# Fitting a nanobody to a bacteriocin immunity protein

A glutamate projecting from a helix is the landmark of this site on the target, a bacteriocin immunity protein. The starting nanobody pairs an arginine with its charge and hydrogen-bonds to its backbone, while a phenylalanine settles into the hydrophobic patch next door. Every structure and binding outcome here comes from computation, and none has been measured.

Target sequence: MITLSGKDLIELLDFISPDRESDPEQLETEVSVIKMDKTFASGEGDIRPPGVYAYLTEYPDEGLYGPLGSAE

Starting nanobody: QVQLVESGGGLVQSGDSLRLSCTASGRISSFRAVGWYRQAPGKRRELVADIARFGVINYADSVKGRFTISRDNTKDTVYLQMNSLKPEDTAVYYCNAVKFPSKKEYWGKGTQVTVSS

Co-folded model of the target and the binder:
């Protein structure tokens, strides 16, 4: 189960669509949201805490945005 | 509509360092990926390094450990720090940026890097 606040949702929206007022096509950006239950290492060796993360659905190897909210 | 302007190229000796800059006329943080390609005479254009908006960085095997890409979103600029330069690094270096979801590509005019032995 993934639980996010309205603040977390606004943060994600701002990250994926920073120019949405002048370029509303950015709102069509598809992201996938996952919950990580354990500390994990990302690509360049960054250690990331448990939590909710987002990635571009079409380009999952380009990285993760997060953590969003608290781990749950 | 978006313009990319490279600077920092030049003639240097083997072992020297150079730092390339690429400044965008728009917000660099809005691109899905920004990076550097190079083309030497008689060779195809090849990826040198890129940095994705979501954070992953890629390097060509030939430059790993010697080159470092970085991004300064407040200046809308991407940098390529090139250390331990070799004559094989001689090429025109091009800045590239890719929009998403439109997938439009933008290219700079390139900057010449020449490394003498």
């Amino acid at each position: 189960m993934i639980t996010l606040s309205g603040k977390d949702l606004i943060e994600l929206l701002d990250f994926i669509s920073p120019d949405r007022e002048s370029d509303p096509e950015q709102l069509e950006t598809e992201v996938s949201v996952i919950k990580m239950d354990k500390t994990f290492a990302s690509g360049e060796g960054d250690i990331r805490p448990p939590g909710v993360y987002a990635y571009l659905t079409e380009y999952p190897d380009e990285g993760l945005y997060g953590p969003l909210g608290s781990a749950e | 509509q978006v313009q990319l302007v490279e600077s920092g190229g030049g003639l240097v000796q083997s072992g020297d360092s150079l730092r390339l800059s690429c400044t965008a006329s728009g917000r660099i943080s809005s691109f899905r990926a920004v990076g550097w390609y190079r083309q030497a005479p008689g060779k195809r254009r090849e990826l040198v390094a890129d940095i994705a908006r979501f954070g992953v960085i890629n390097y060509a095997d030939s430059v790993k450990g010697r080159f470092t890409i970085s991004r300064d979103n407040t200046k809308d600029t991407v940098y390529l720090q090139m250390n331990s330069l070799k004559p094989e690094d001689t090429a025109v270096y091009y800045c590239n940026a890719v929009k998403f979801p439109s997938k439009k590509e933008y290219w700079g005019k390139g900057t010449q890097v020449t490394v003498s032995s």

Residues are numbered sequentially along each chain, without an antibody numbering scheme. Each step alters the best design so far, called the reference, and is judged against it.

## The rim around target Phe15 and Pro18

Step 1 is R53Y in CDR2, where the binder's Arg53 lies against target Phe15. The substitution is predicted to weaken binding greatly, and the starting design remains the reference. The variant cannot be placed reliably on the target, so its contacts are unknown. An aromatic ring looks like a natural partner for phenylalanine, but this spot may need a flexible chain, a positive charge, or both.

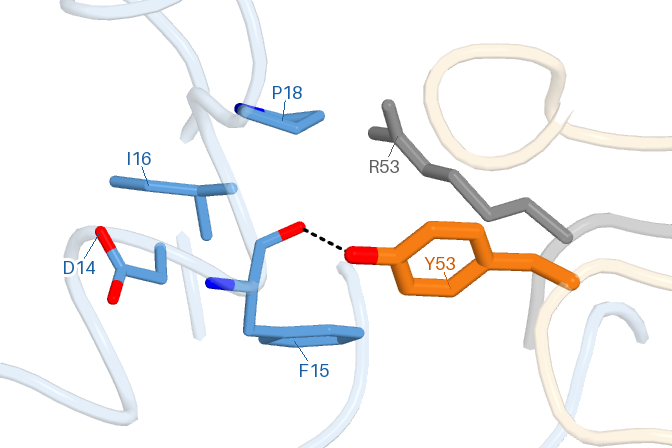
R53Y, with the old side chain in gray, the new one in orange, and target Asp14, Phe15, Ile16 and Pro18 in blue. Each close-up shows one of several predicted models, with close polar atoms joined by dashes; the discussion ignores those that don't recur across predictions.

Step 2, S29L, replaces a CDR1 serine that has no consistent contact with the target. This is predicted to strengthen binding, and the Leu29 design becomes the reference. The leucine only grazes target Pro18. A little hydrophobic contact or a shift in loop shape could contribute, but so light a touch does not really explain the gain.

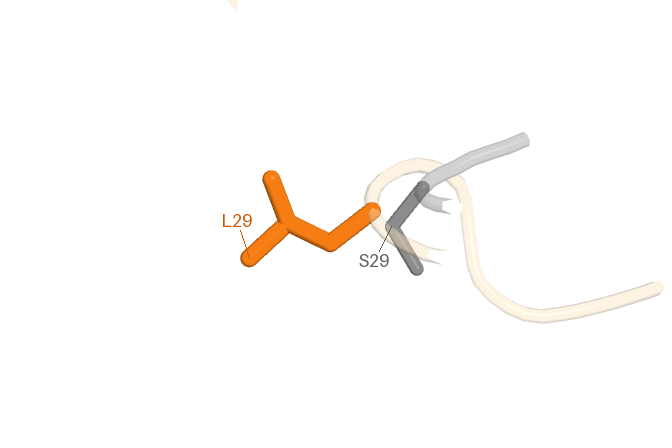
S29L in CDR1, with no target residue near enough to be drawn.

## CDR3 and its neighbors

Step 3 makes F100M. The binder's Phe100 rests on target Thr29, Leu56, Glu58 and Tyr59. Predicted binding weakens sharply, so the reference keeps its phenylalanine. Methionine reaches the same residues except Glu58. Elsewhere, binder Arg27 loses its hydrogen bond to the target's Pro18 backbone, and binder Lys99 loses a salt bridge to Asp19. In exchange, binder Arg27 and Ser30 press against Asp19, and Arg53 bonds to the backbone of target Ile16. The cost may lie in this wider rearrangement as much as in the missing ring.

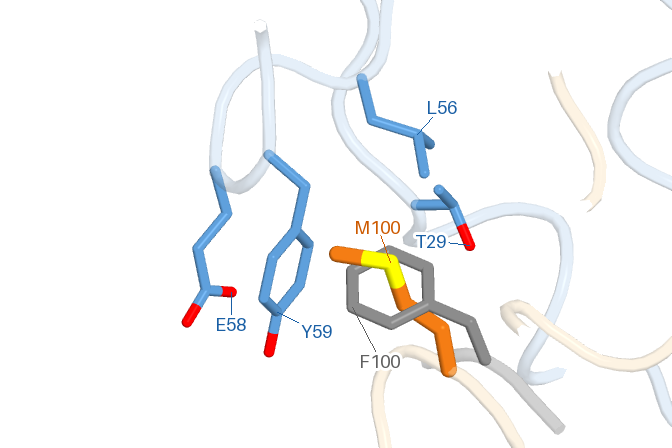
F100M beside target Thr29, Leu56, Glu58 and Tyr59.

In step 4, K103S changes a CDR3 lysine that forms a salt bridge with target Glu58. The substitution is expected to weaken binding by a wide margin and is dropped. No dependable model of the complex emerges. Serine is short and neutral, so losing the charge pair is the likeliest cause.

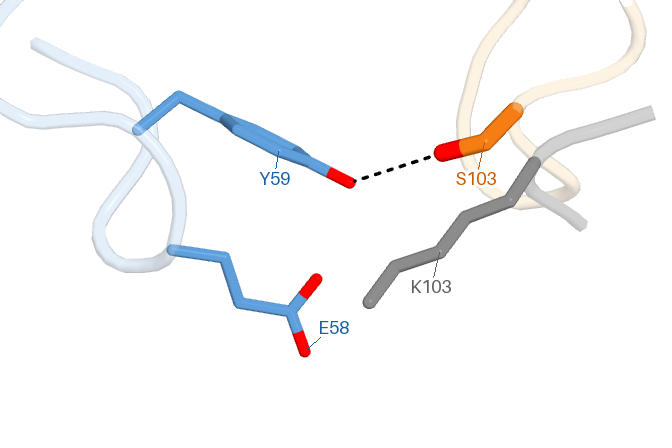
K103S beside target Glu58 and Tyr59.

Step 5 is S102K, at the neighboring serine, which just brushes target Glu25. The prediction is much weaker binding, and Ser102 stays. There is no trustworthy bound structure to inspect. A lysine near a glutamate sounds attractive, but the longer chain may crowd the interface or disturb the turn of the loop. Apparently positive charge cannot go just anywhere, even against an acidic surface.

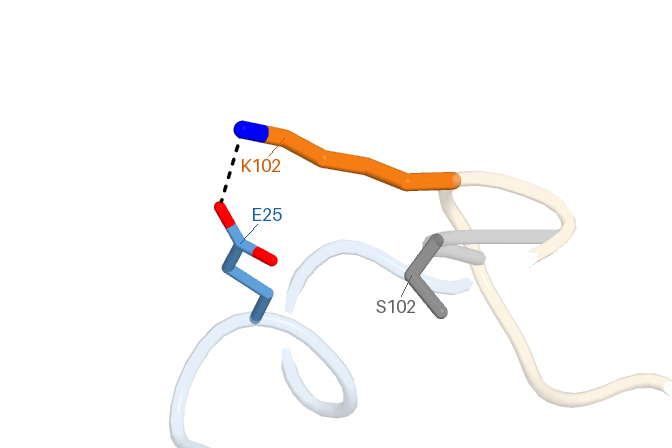
S102K beside target Glu25.

Step 6 combines L29S, A52K, F100M and E105D. Beforehand, binder Leu29 grazes target Pro18, Ala52 sits against target Glu62, and Phe100 covers target Thr29, Leu56, Glu58 and Tyr59. Binder Glu105 has no lasting contact. Together the substitutions are predicted to strengthen binding, and all four pass into the new reference.

Lys52 still lies against Glu62, without a salt bridge, and Met100 touches target Ile16 and Leu56. Ser29 and Asp105 make no steady contact. New hydrogen bonds join binder Arg32 to target Tyr59, binder Arg53 to the backbone of target Phe15, and the backbones of binder Phe54 and target Leu64. The Lys99 bridge to target Asp19 is lost.

Better seating of CDR1 and CDR2 could account for the gain, but no single substitution can claim it. F100M was costly alone, and L29S alone would undo the gain of step 2, so their effects seem to depend on the surrounding sequence.

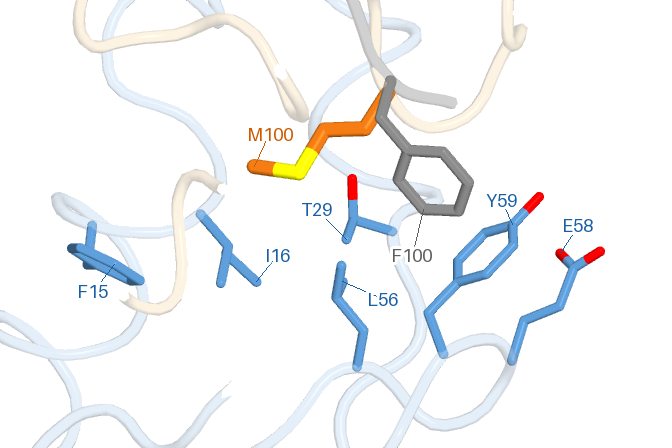
F100M, one of the substitutions in step 6, among target Phe15, Ile16, Thr29, Leu56, Glu58 and Tyr59.

## From the Phe15 rim to target Glu62

Step 7 applies S29L to this new reference, whose Ser29 again has no stable partner on the target. This time the substitution is predicted to weaken binding severely, and serine is retained. Leu29 makes glancing contact with target Phe15 and Pro18, and Met100 gains target Thr29. However, binder Arg32 loses both its contact with Leu56 and its hydrogen bond to Tyr59, while binder Pro101 leaves target Glu28. Leucine may nudge the way the loops sit, which could help in the starting sequence and hurt in this one.

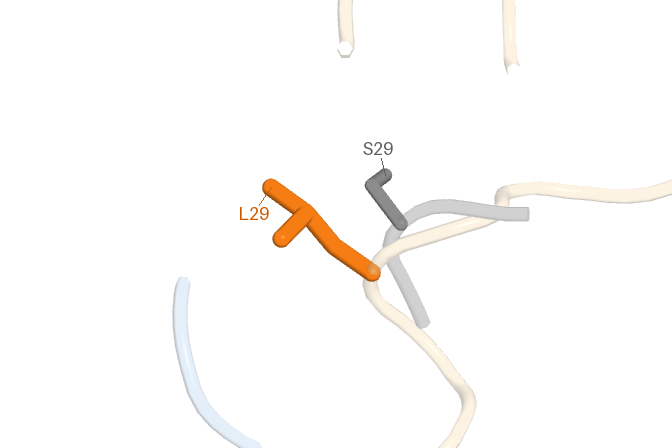
S29L in the step 6 design, with no target residue close enough to show.

Step 8 repeats R53Y, with Arg53 now both lying on target Phe15 and hydrogen-bonding to its backbone. Computed binding again weakens greatly, leaving the reference unchanged, and again the variant has no reliable placement. The same result in two backgrounds suggests that a rigid, neutral ring is a poor match for this position.

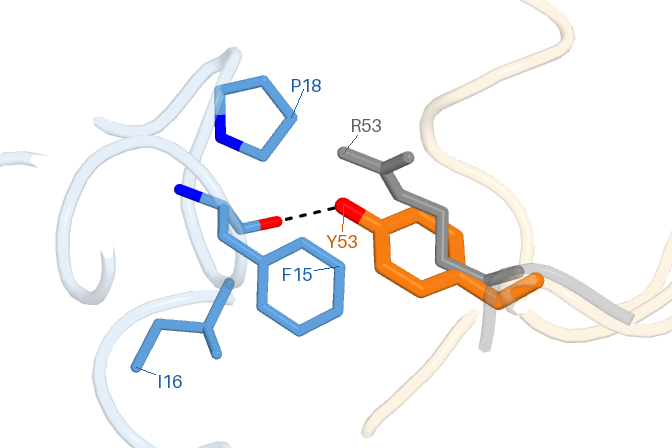
R53Y beside target Phe15, Ile16 and Pro18.

Step 9 is R32I in CDR1. Arg32 stretches across target Leu56, Tyr59 and Glu62, with a hydrogen bond to the tyrosine and a salt bridge to the glutamate. Isoleucine is predicted to weaken binding drastically and is not kept. The modelled complex is too uncertain to read, but a short, branched hydrocarbon can supply neither polar interaction, which probably explains the loss.

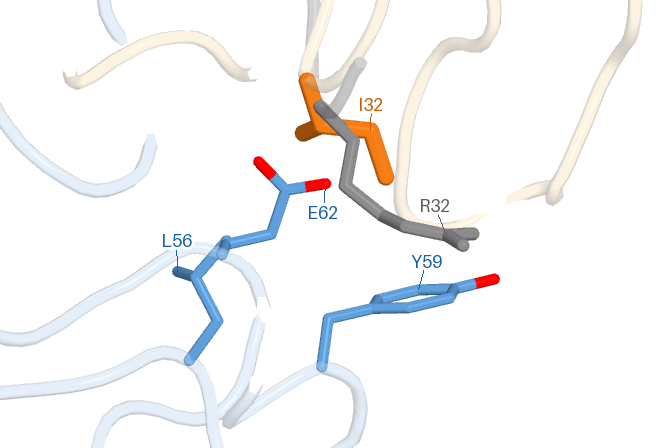
R32I facing target Leu56, Tyr59 and Glu62.

Step 10 brings R27N, R32F, S102K and K103R together. In the reference, Arg27 lies along target Pro18 and Asp19, bonding to the backbone of the first and pairing with the charge of the second. Arg32 holds the contacts just described, and Ser102 skims target Glu25. Lys103 bridges to target Glu58 while also touching and hydrogen-bonding to Tyr59.

The set is expected to weaken binding greatly, and none of it is carried forward. No convincing bound arrangement is found, and the blame cannot be divided. Removing the arginines that pair with Asp19 and Glu62 is a plausible cause, though S102K has already been unfavorable alone. The result says little about K103R itself.

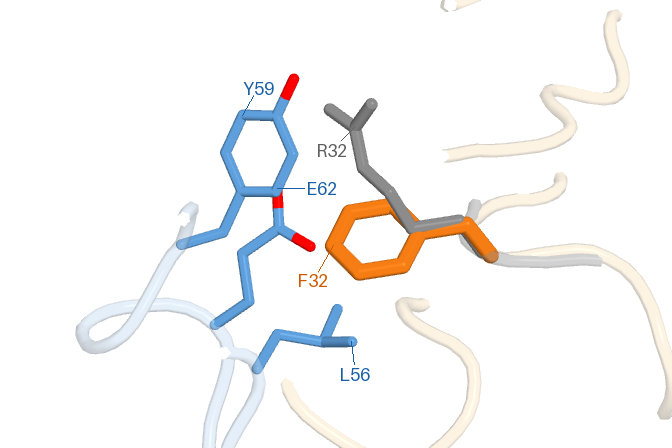
R32F from step 10, with the variant laid onto the earlier design's pose, beside target Leu56, Tyr59 and Glu62.

Step 11, R53K, changes the arginine that rests on target Phe15 and bonds to its backbone. Lysine is predicted to strengthen binding, and this design becomes the reference. Lys53 preserves both interactions. Binder Phe54 adds contact with target Ile16 and Met100 with target Thr29, although Arg32 gives up its hydrogen bond to Tyr59. Unlike tyrosine, lysine retains a flexible chain and a positive charge, and its smaller tip may let nearby hydrophobic residues settle closer.

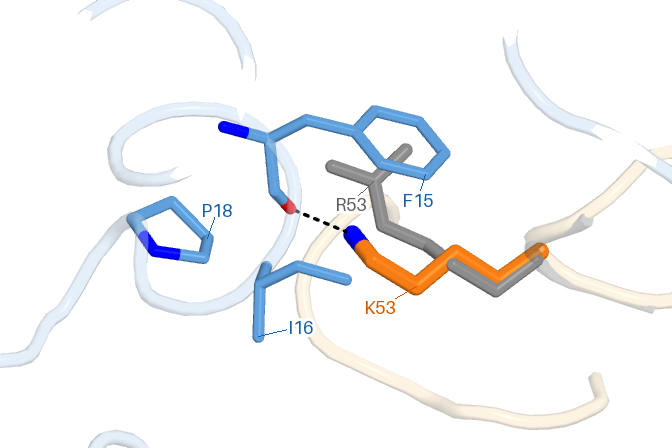
R53K beside target Phe15, Ile16 and Pro18.

Step 12 is R32L. At this point Arg32 touches target Leu56, Tyr59 and Glu62 and still makes the Glu62 salt bridge. Modelled binding weakens steeply, so the arginine stays. Leucine touches Tyr59 and Glu62 but misses Leu56 and cannot pair with a charge. Binder Lys52 also loses Glu62, and Arg27 loses its Pro18 hydrogen bond and Asp19 salt bridge.

There are some additions: an Arg27 backbone bond to Asp19, binder Ser30 against Pro18, and binder Phe54 against Glu62. They apparently fall short of replacing the lost charge pairs.

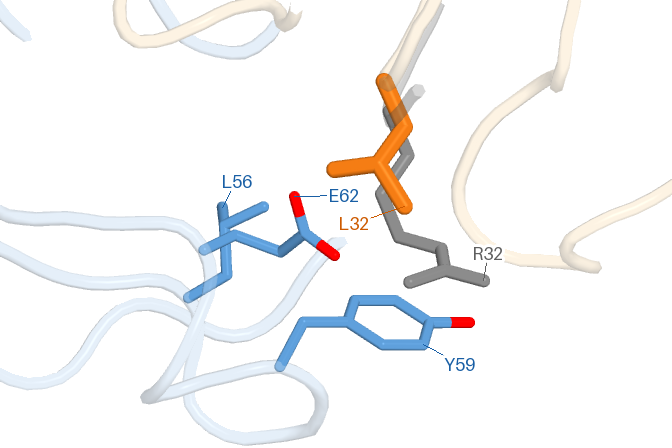
R32L facing target Leu56, Tyr59 and Glu62.

## The hydrophobic pocket and its acidic edges

Step 13 makes F54W in CDR2. The binder's Phe54 sits in a pocket formed by target Phe15, Ile16, Ala54, Tyr55, Leu56, Gly63, Leu64 and Tyr65, and shares a backbone hydrogen bond with Leu64. Tryptophan is predicted to weaken binding and is set aside. It keeps most of the pocket contacts and reaches target Val31, while binder Gly55 gains a backbone bond with Glu62. Both the packing and the hydrogen bond with Leu64 disappear, suggesting that the larger ring fits only by shifting the loop.

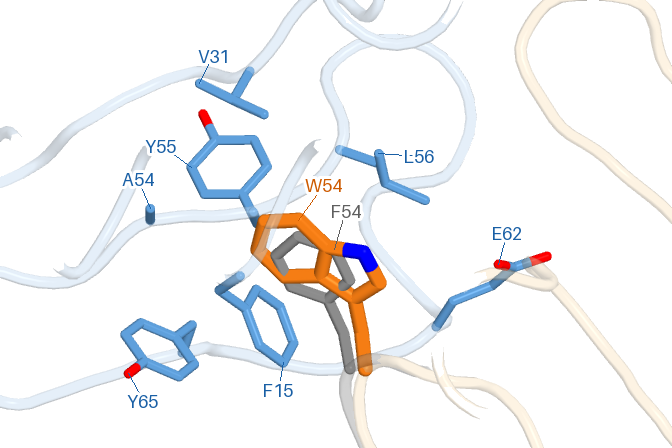
F54W among target Phe15, Val31, Ala54, Tyr55, Leu56, Glu62 and Tyr65.

In step 14, R32Y replaces the arginine that spans target Leu56 and Tyr59 and pairs with Glu62. The substitution is expected to weaken binding greatly, and the reference stands. Tyrosine touches Leu56 and Glu62 and hydrogen-bonds to the glutamate. Binder Lys52 picks up a salt bridge to Glu62, and Met100 and Lys103 meet target Tyr59.

However, binder Val56 loses its backbone bond with Glu62, and Met100 comes away from target Thr29 and Leu56. Pairing the glutamate from another position therefore seems insufficient. Arginine probably provides the charge in a shape that leaves neighboring contacts intact.

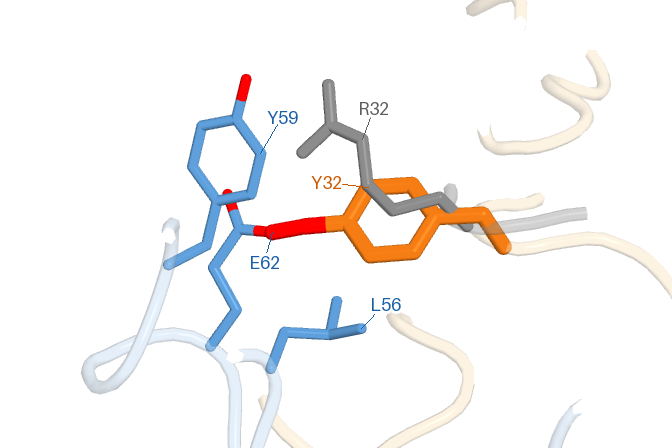
R32Y facing target Leu56, Tyr59 and Glu62.

Step 15 is F54Q, at the phenylalanine that occupies the pocket around target Phe15, Leu56 and Leu64. The prediction is far weaker binding, so Phe54 remains. The variant yields no credible complex. Glutamine would bring a polar amide into a largely nonpolar space while offering less surface to pack. Taken with the tryptophan result, this points to a pocket that selects for both hydrophobicity and size.

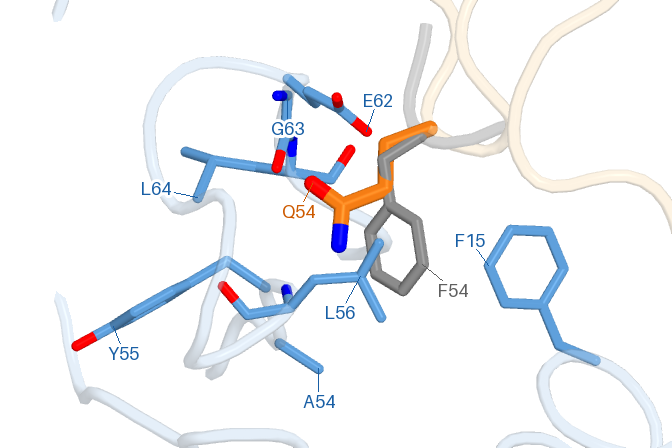
F54Q, with the variant laid onto the earlier design's pose, among target Phe15, Ala54, Tyr55, Leu56, Glu62, Gly63 and Leu64.

Step 16, I57G, changes a CDR2 isoleucine in only marginal contact with target Glu44. It is predicted to weaken binding severely and is not adopted. No bound position can be assigned with confidence, and the faint original contact does not explain so large an effect. Glycine may loosen the stretch of backbone that presents binder Phe54 and Val56 to the target.

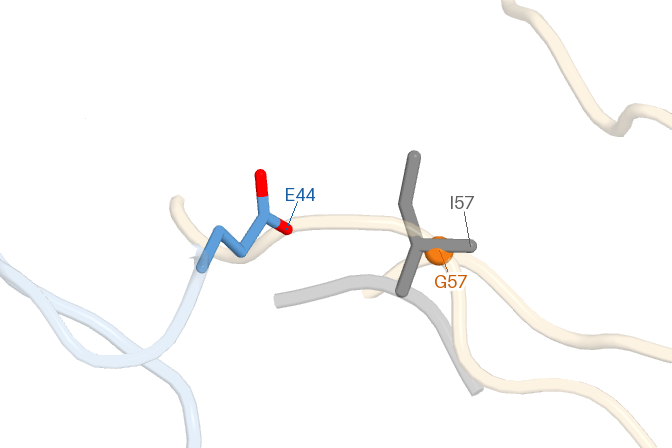
I57G beside target Glu44.

## The interface as a whole

The best design overall is the reference from step 11. It differs from the start by A52K, R53K, F100M and E105D, and is predicted to bind far more strongly, with a confidently modelled interface.

Final nanobody: QVQLVESGGGLVQSGDSLRLSCTASGRISSFRAVGWYRQAPGKRRELVADIKKFGVINYADSVKGRFTISRDNTKDTVYLQMNSLKPEDTAVYYCNAVKMPSKKDYWGKGTQVTVSS

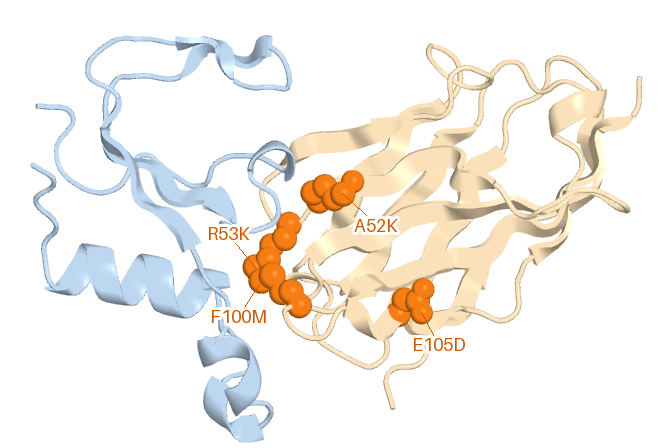
The whole final complex, with the target in pale blue, the binder in pale orange, and the side chains that differ from the start as orange spheres.

The predictions favor a hydrophobic center surrounded by well-placed positive charges. At the center, binder position 54 does best with phenylalanine, set in the pocket around target Phe15, Ile16 and Leu56. Backbone hydrogen bonds from binder Phe54 to target Leu64 and from binder Val56 to target Glu62 hold CDR2 alongside. Position 53 favors a flexible, positive side chain against Phe15, with lysine ahead of arginine. Position 100 supplies a nonpolar contact with target Thr29 and Leu56, although methionine succeeds there only as part of a combination.

Around that center, binder Arg32 pairs with target Glu62 and fares far better than isoleucine, leucine or tyrosine. Lys103, paired with target Glu58, is strongly preferred to serine. Arg27 and Lys99 bridge to target Asp19 and Asp23 in the final model, though neither is tested alone.

The predictions argue against removing the charge at binder position 32 or 103, and against tyrosine at 53, tryptophan or glutamine at 54, glycine at 57 and lysine at 102. Choices at positions 29 and 100 need to be judged within the full sequence, and with Lys52, Met100 and Asp105 in place, the predictions favor serine over leucine at 29.